Minibinder mutations against a BolA family regulator

The target is a BolA family transcriptional regulator from Alphaproteobacteria.

Target sequence: MSDKQAADRPVALAIETKLRQALHPTHLKIIDESGLHAGHAGARAGGESHFRVEIEAASFMGLSRVERQRRVHAVLASELAEPVHALSLSLTAPGERAPKP

Starting minibinder: GRRLSPEETLEMGREGFKKFKTPEELELAKDLMKLLREFAELPDGMGAKNVRLLLEKIYEILKKYKKKFDKKTVREVIRSFLDVVEEILEIEN

Every structure and change in binding described here is a computational prediction, not a measurement.

Round 1. The mutation p.Leu62Tyr replaces a leucine in binder helix 3 that grazes target Ser64 and Val66. It is expected to hurt greatly, and the starting sequence remains the working design. The variant cannot be placed reliably on the target, so no contacts explain the loss.

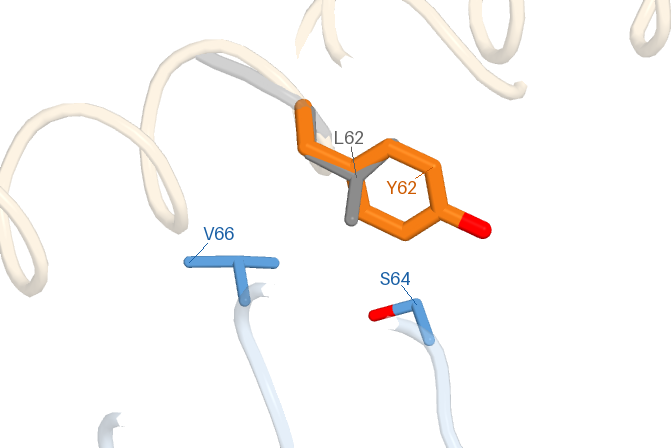
The p.Leu62Tyr variant laid onto the earlier pose, with the old side chain gray, the new one orange, and target Ser64 and Val66 blue. Dashes in these pictures mark polar contacts in a single prediction; the text counts only contacts that most of the models share.

Round 2. Binder Asp83, in helix 4, forms a salt bridge with target Arg65, and p.Asp83Glu lengthens it by one carbon. This is expected to hurt and is dropped. The binding arrangement becomes uncertain. Since the charge is unchanged, the shorter reach of aspartate may matter.

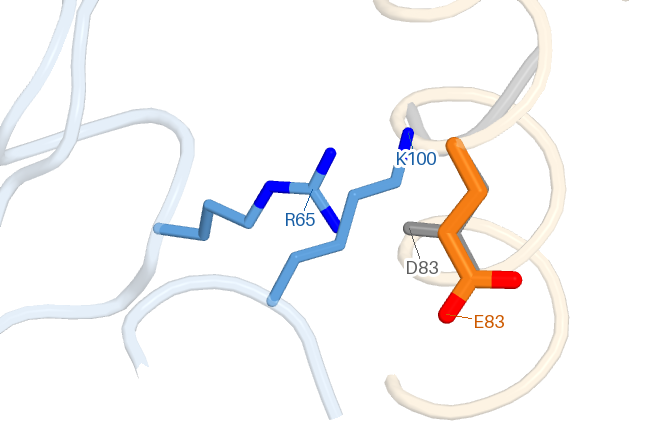
The p.Asp83Glu variant laid onto the earlier pose, near target Arg65 and Lys100.

Round 3. At the binder's C terminus, p.Asn93Val replaces a loop residue resting on target Ala86. Valine is expected to hurt, so asparagine stays. No dependable complex emerges; possibly this end needs a polar side chain that can form hydrogen bonds.

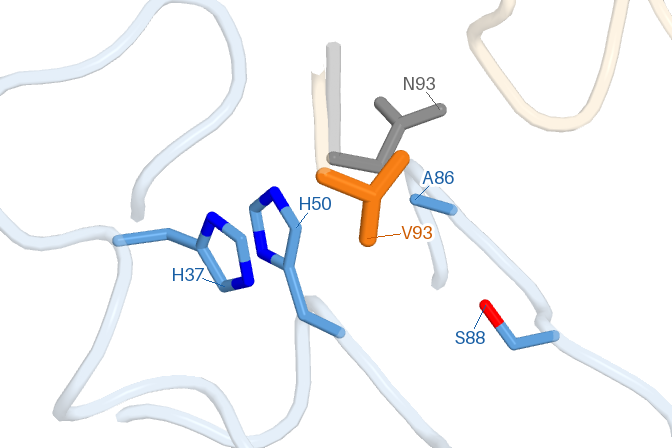
Binder p.Asn93Val with target His37, His50, Ala86 and Ser88.

Round 4. In the loop before binder helix 3, p.Gly47Pro replaces a glycine that only brushes target His85. The mutation is expected to help and enters the working design. Proline packs against His85, and its ring probably also restrains a flexible loop, lowering the cost of ordering it on the target.

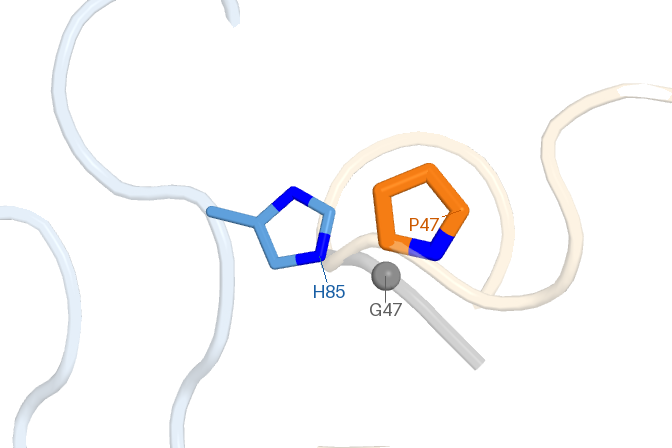
Binder p.Gly47Pro beside target His85.

Round 5. Binder Ala48, in helix 3, packs against target Leu80 and shares a backbone-to-backbone hydrogen bond with target His85. Adding a hydroxyl through p.Ala48Ser is expected to hurt severely, and alanine is retained. The variant has no reliable placement. A polar group may be costly to bury against leucine.

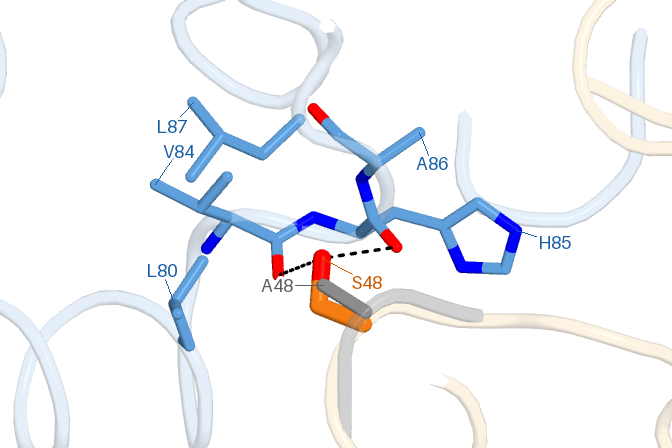
Binder p.Ala48Ser among target Leu80, Val84, His85, Ala86 and Leu87.

Round 6. The mutation p.Tyr59Val shrinks a helix 3 residue that lies against target Glu67 and Arg70. It is expected to hurt badly and is set aside. With the pose unresolved, a plausible reading is that valine cannot span the two long side chains as the aromatic ring does.

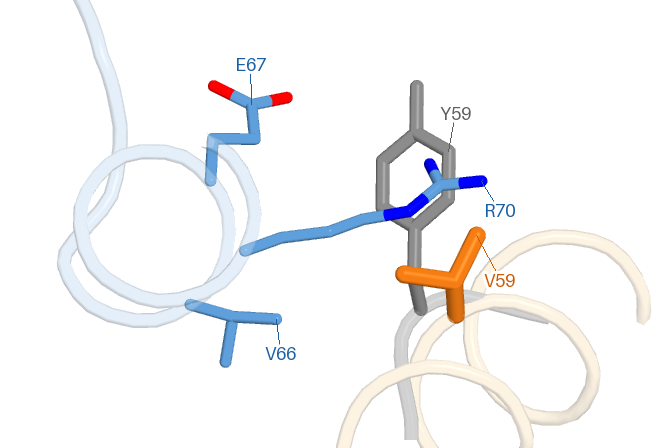
Binder p.Tyr59Val facing target Val66, Glu67 and Arg70.

Round 7. Also in binder helix 3, p.Arg52Glu reverses the charge of a residue packed against target His73. The reversal is expected to hurt greatly, so arginine remains. No trustworthy pose results. Glutamate may cover the histidine poorly, or its negative charge may be unwelcome here.

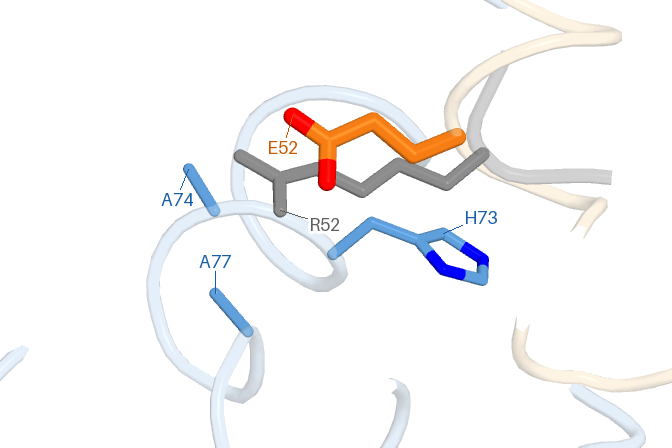
Binder p.Arg52Glu near target His73, Ala74 and Ala77.

Round 8. Binder Arg75, in helix 4, has no consistent contact with the target, and p.Arg75Glu reverses its charge. This is expected to help and is carried forward. Glutamate also lacks a steady partner, so contacts do not explain the gain. Removing positive charge from the helix that faces target Arg65 may contribute.

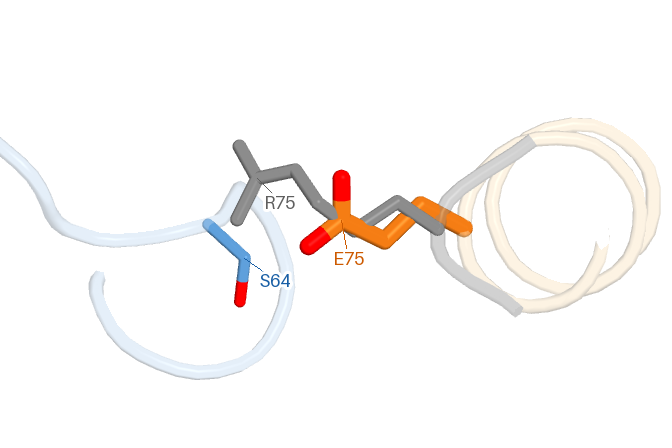
Binder p.Arg75Glu with target Ser64.

Round 9. The mutation p.Glu56Ser removes a helix 3 carboxylate from a side chain that both packs against target Arg70 and forms a salt bridge with it. It is expected to hurt sharply and is discarded. Serine scarcely reaches Arg70, suggesting that the position needs length, negative charge or both.

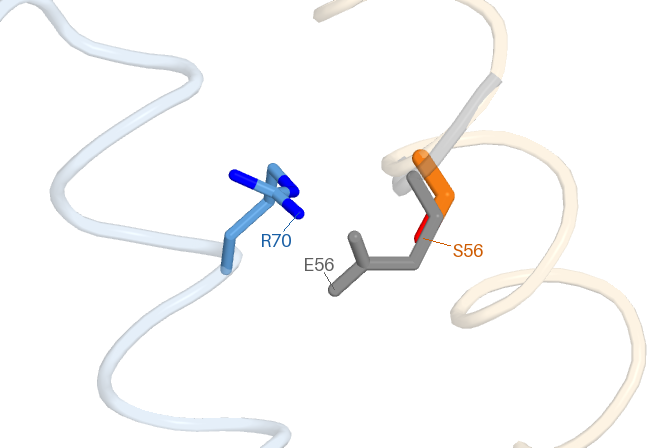
Binder p.Glu56Ser opposite target Arg70.

Round 10. Back in the binder loop, p.Pro47Thr replaces the proline resting on target His85. Threonine is expected to hurt, and the working design keeps proline. The His85 contact survives, and binder Ala48 gains packing against target Ala86. Proline's advantage therefore seems to come from backbone restraint more than from contact alone.

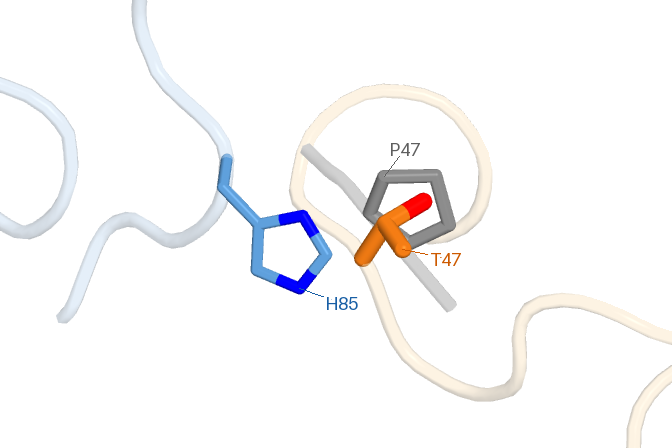
Binder p.Pro47Thr beside target His85.

Round 11. In binder helix 4, p.Arg79Asp replaces an arginine in faint contact with target Arg65. Aspartate is expected to help, and it joins Pro47 and Glu75 in the working design. It packs against Arg65 and makes a backbone hydrogen bond with it. Exchanging a like charge for an opposite one probably eases the approach.

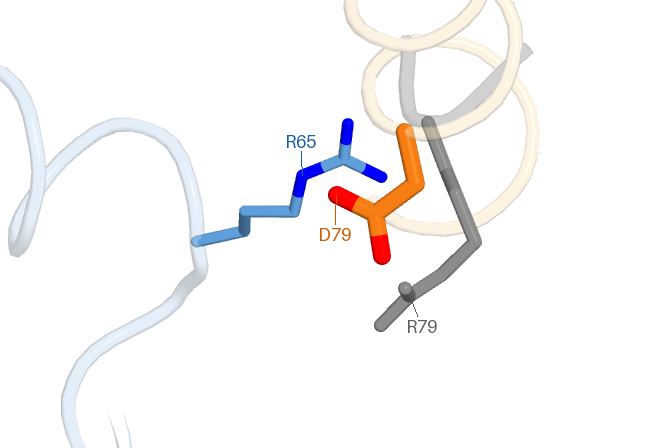
Binder p.Arg79Asp next to target Arg65.

Round 12. The mutation p.Asp79Pro replaces that aspartate, which is packed and hydrogen-bonded against target Arg65. It is expected to hurt severely and is not kept. Proline hardly meets Arg65. Binder Ala48 gains contact with target Ala86, but binder Leu62 and Ile78 lose their packing against target Glu67 and Val66, respectively, and binder Asn93 loses a backbone hydrogen bond with target His40. Such scattered losses suggest that proline, lacking an amide hydrogen, distorts helix 4.

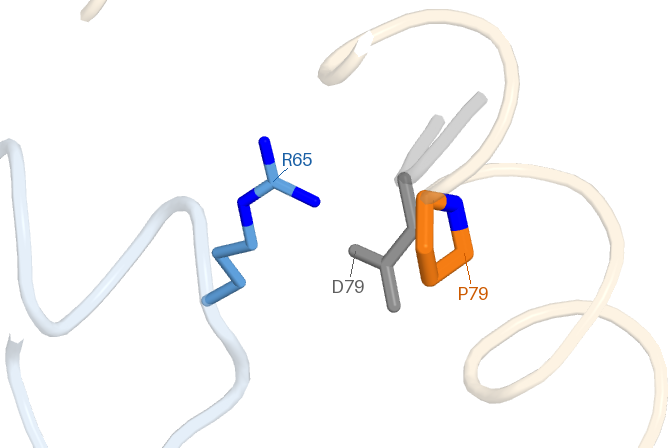
Binder p.Asp79Pro next to target Arg65.

Round 13. The combination p.Leu32Phe/p.Pro47Thr/p.Tyr59Lys changes a helix 2 leucine with no steady target contact, the loop proline now just grazing target His85, and the tyrosine lying on target Glu67 and Arg70. Together they are expected to hurt greatly, and none is adopted. Phe32 finds no target partner, Thr47 packs against His85, and Lys59 brings its positive charge against Arg70. Binder Leu89 gains contact with target Ser88, while binder Gly1, Arg52 and Glu56 lose a hydrogen bond with target His40, packing against His73 and packing against Arg70, respectively. Repulsion at Lys59 is a likely contributor, though its share is not isolated.

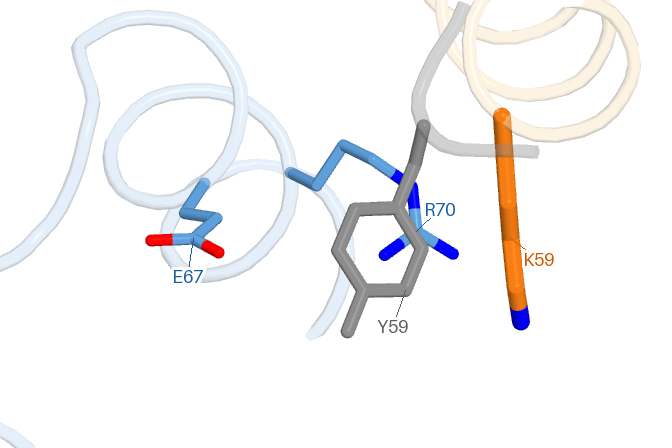
Binder p.Tyr59Lys with target Glu67 and Arg70.

Round 14. The mutation p.Leu62Tyr recurs, now in a working design where the leucine packs against target Glu67. It is expected to make little difference, and leucine stays. Tyrosine contacts target Ser64, Val66 and Glu67, and binder Lys49 gains a backbone-to-backbone hydrogen bond with target Leu80. The contrast with round 1 suggests that the mutations adopted since then make the interface more tolerant.

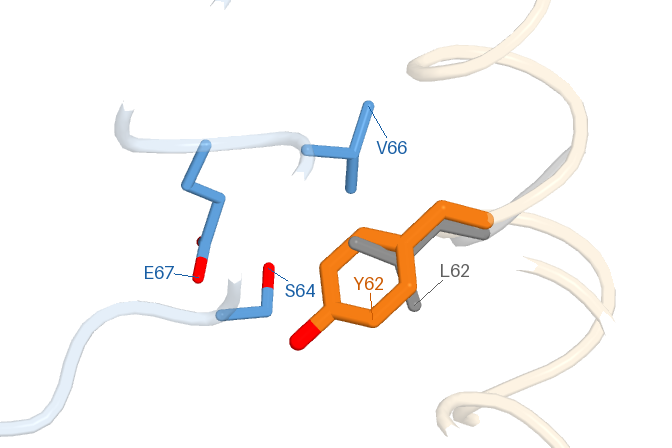
Binder p.Leu62Tyr with target Ser64, Val66 and Glu67.

Round 15. With p.Leu62Trp, a still larger ring replaces the same leucine on target Glu67. Predicted binding is about level, so the working design is unchanged. Tryptophan also reaches target Ser64, Val66 and Glu67. This partly polar patch appears to have room for bulk without rewarding it.

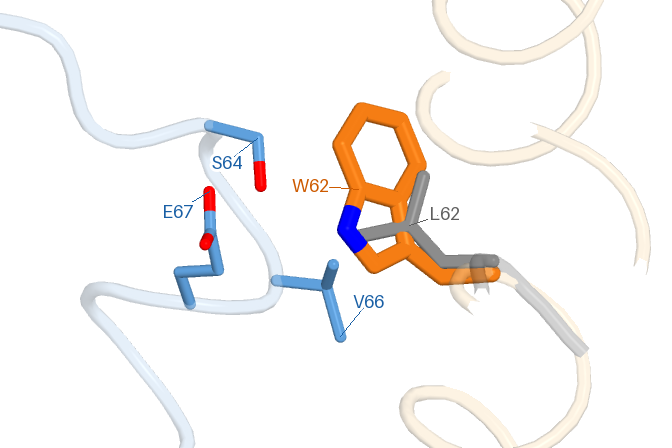
Binder p.Leu62Trp with target Ser64, Val66 and Glu67.

Round 16. Binder Glu75 now rests against target Ser64, and p.Glu75Tyr makes it a neutral aromatic residue. This is expected neither to help nor to hurt, and glutamate is retained. Tyrosine keeps the Ser64 contact. The gain in round 8 thus probably owes more to losing arginine than to adding negative charge.

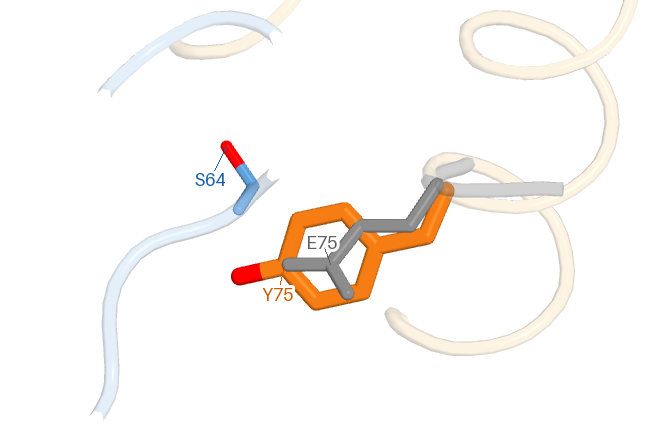
Binder p.Glu75Tyr beside target Ser64.

Round 17. The mutation p.Arg52His shortens a helix 3 side chain lying across target His73 and Ala77. No real change is expected, and arginine stays. Histidine holds on to His73 but not Ala77. Read with round 7, this suggests that covering His73 without a negative charge is enough.

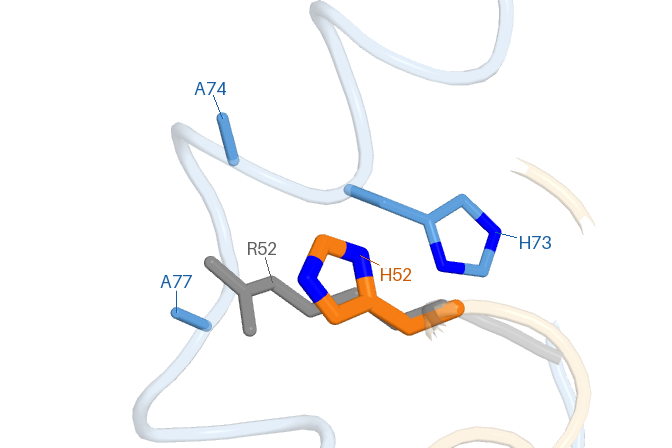
Binder p.Arg52His near target His73, Ala74 and Ala77.

Round 18. The combination p.Ile58Leu/p.Glu86Leu/p.Asn93Gln alters binder helix 3, helix 4 and the terminal loop. Beforehand, Ile58 packs against target Val66, and Glu86 forms a salt bridge with target Arg65 and a hydrogen bond with Gln69. Asn93 makes backbone hydrogen bonds with target His37, His40 and His50, hydrogen-bonds to His85, and rests on His85 and Ala86. The set is expected to help and becomes the working design. Leu58 keeps the Val66 contact, Leu86 packs against target Pro101, and Gln93 lies on His37 with a backbone hydrogen bond to His40. Binder Asp79 loses its contacts with Arg65. New nonpolar packing and leucine's preference for helices may outweigh the lost polar bonds, but no single mutation can be credited.

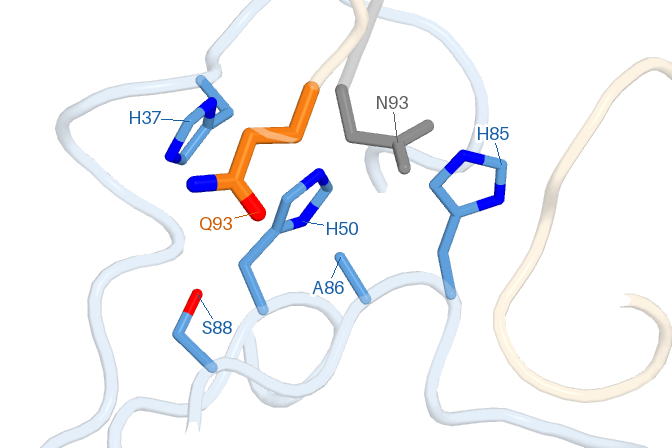
Binder p.Asn93Gln among target His37, His50, His85, Ala86 and Ser88.

The best design overall comes from round 18 and carries p.Gly47Pro/p.Ile58Leu/p.Arg75Glu/p.Arg79Asp/p.Glu86Leu/p.Asn93Gln. Its interface is modelled with confidence, and it is predicted to bind far better than the start.

Final sequence: GRRLSPEETLEMGREGFKKFKTPEELELAKDLMKLLREFAELPDGMPAKNVRLLLEKLYEILKKYKKKFDKKTVEEVIDSFLDVVLEILEIEQ

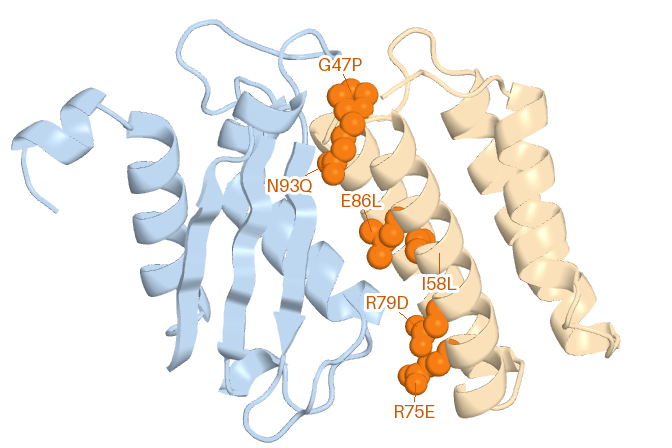
The whole final complex, with the target pale blue, the binder pale orange, and side chains that differ from the start as orange spheres.

The predictions favor a binder that lays helix 3 along the target's helical surface from Val66 to Ala81. Binder Ala48 suits a small nonpolar role against target Leu80, with its backbone bonded to His85, and a rigid Pro47 is preferred just before it. Binder Val51, Leu55 and either arginine or histidine at 52 cover target His73, while the aliphatic binder residues Leu58, Ile78 and Leu82 gather around target Val66.

The target's two interface arginines appear to want acidic partners: binder Glu56 for Arg70, with the aromatic Tyr59 alongside, and binder Asp83 for Arg65, also pairing with target Lys100. Binder positions 75 and 79 fare better without arginine, taking glutamate or tyrosine at 75 and aspartate at 79. Nonpolar Leu86 and polar Gln93 are supported only as a set with Leu58.

On the binder, the predictions disfavor serine at 48 or 56, glutamate at 52 or 83, valine at 59 or 93, proline at 79 within helix 4, and probably a positive charge facing target Arg70. Larger rings at binder position 62 bring no expected gain, even when they touch more of the target.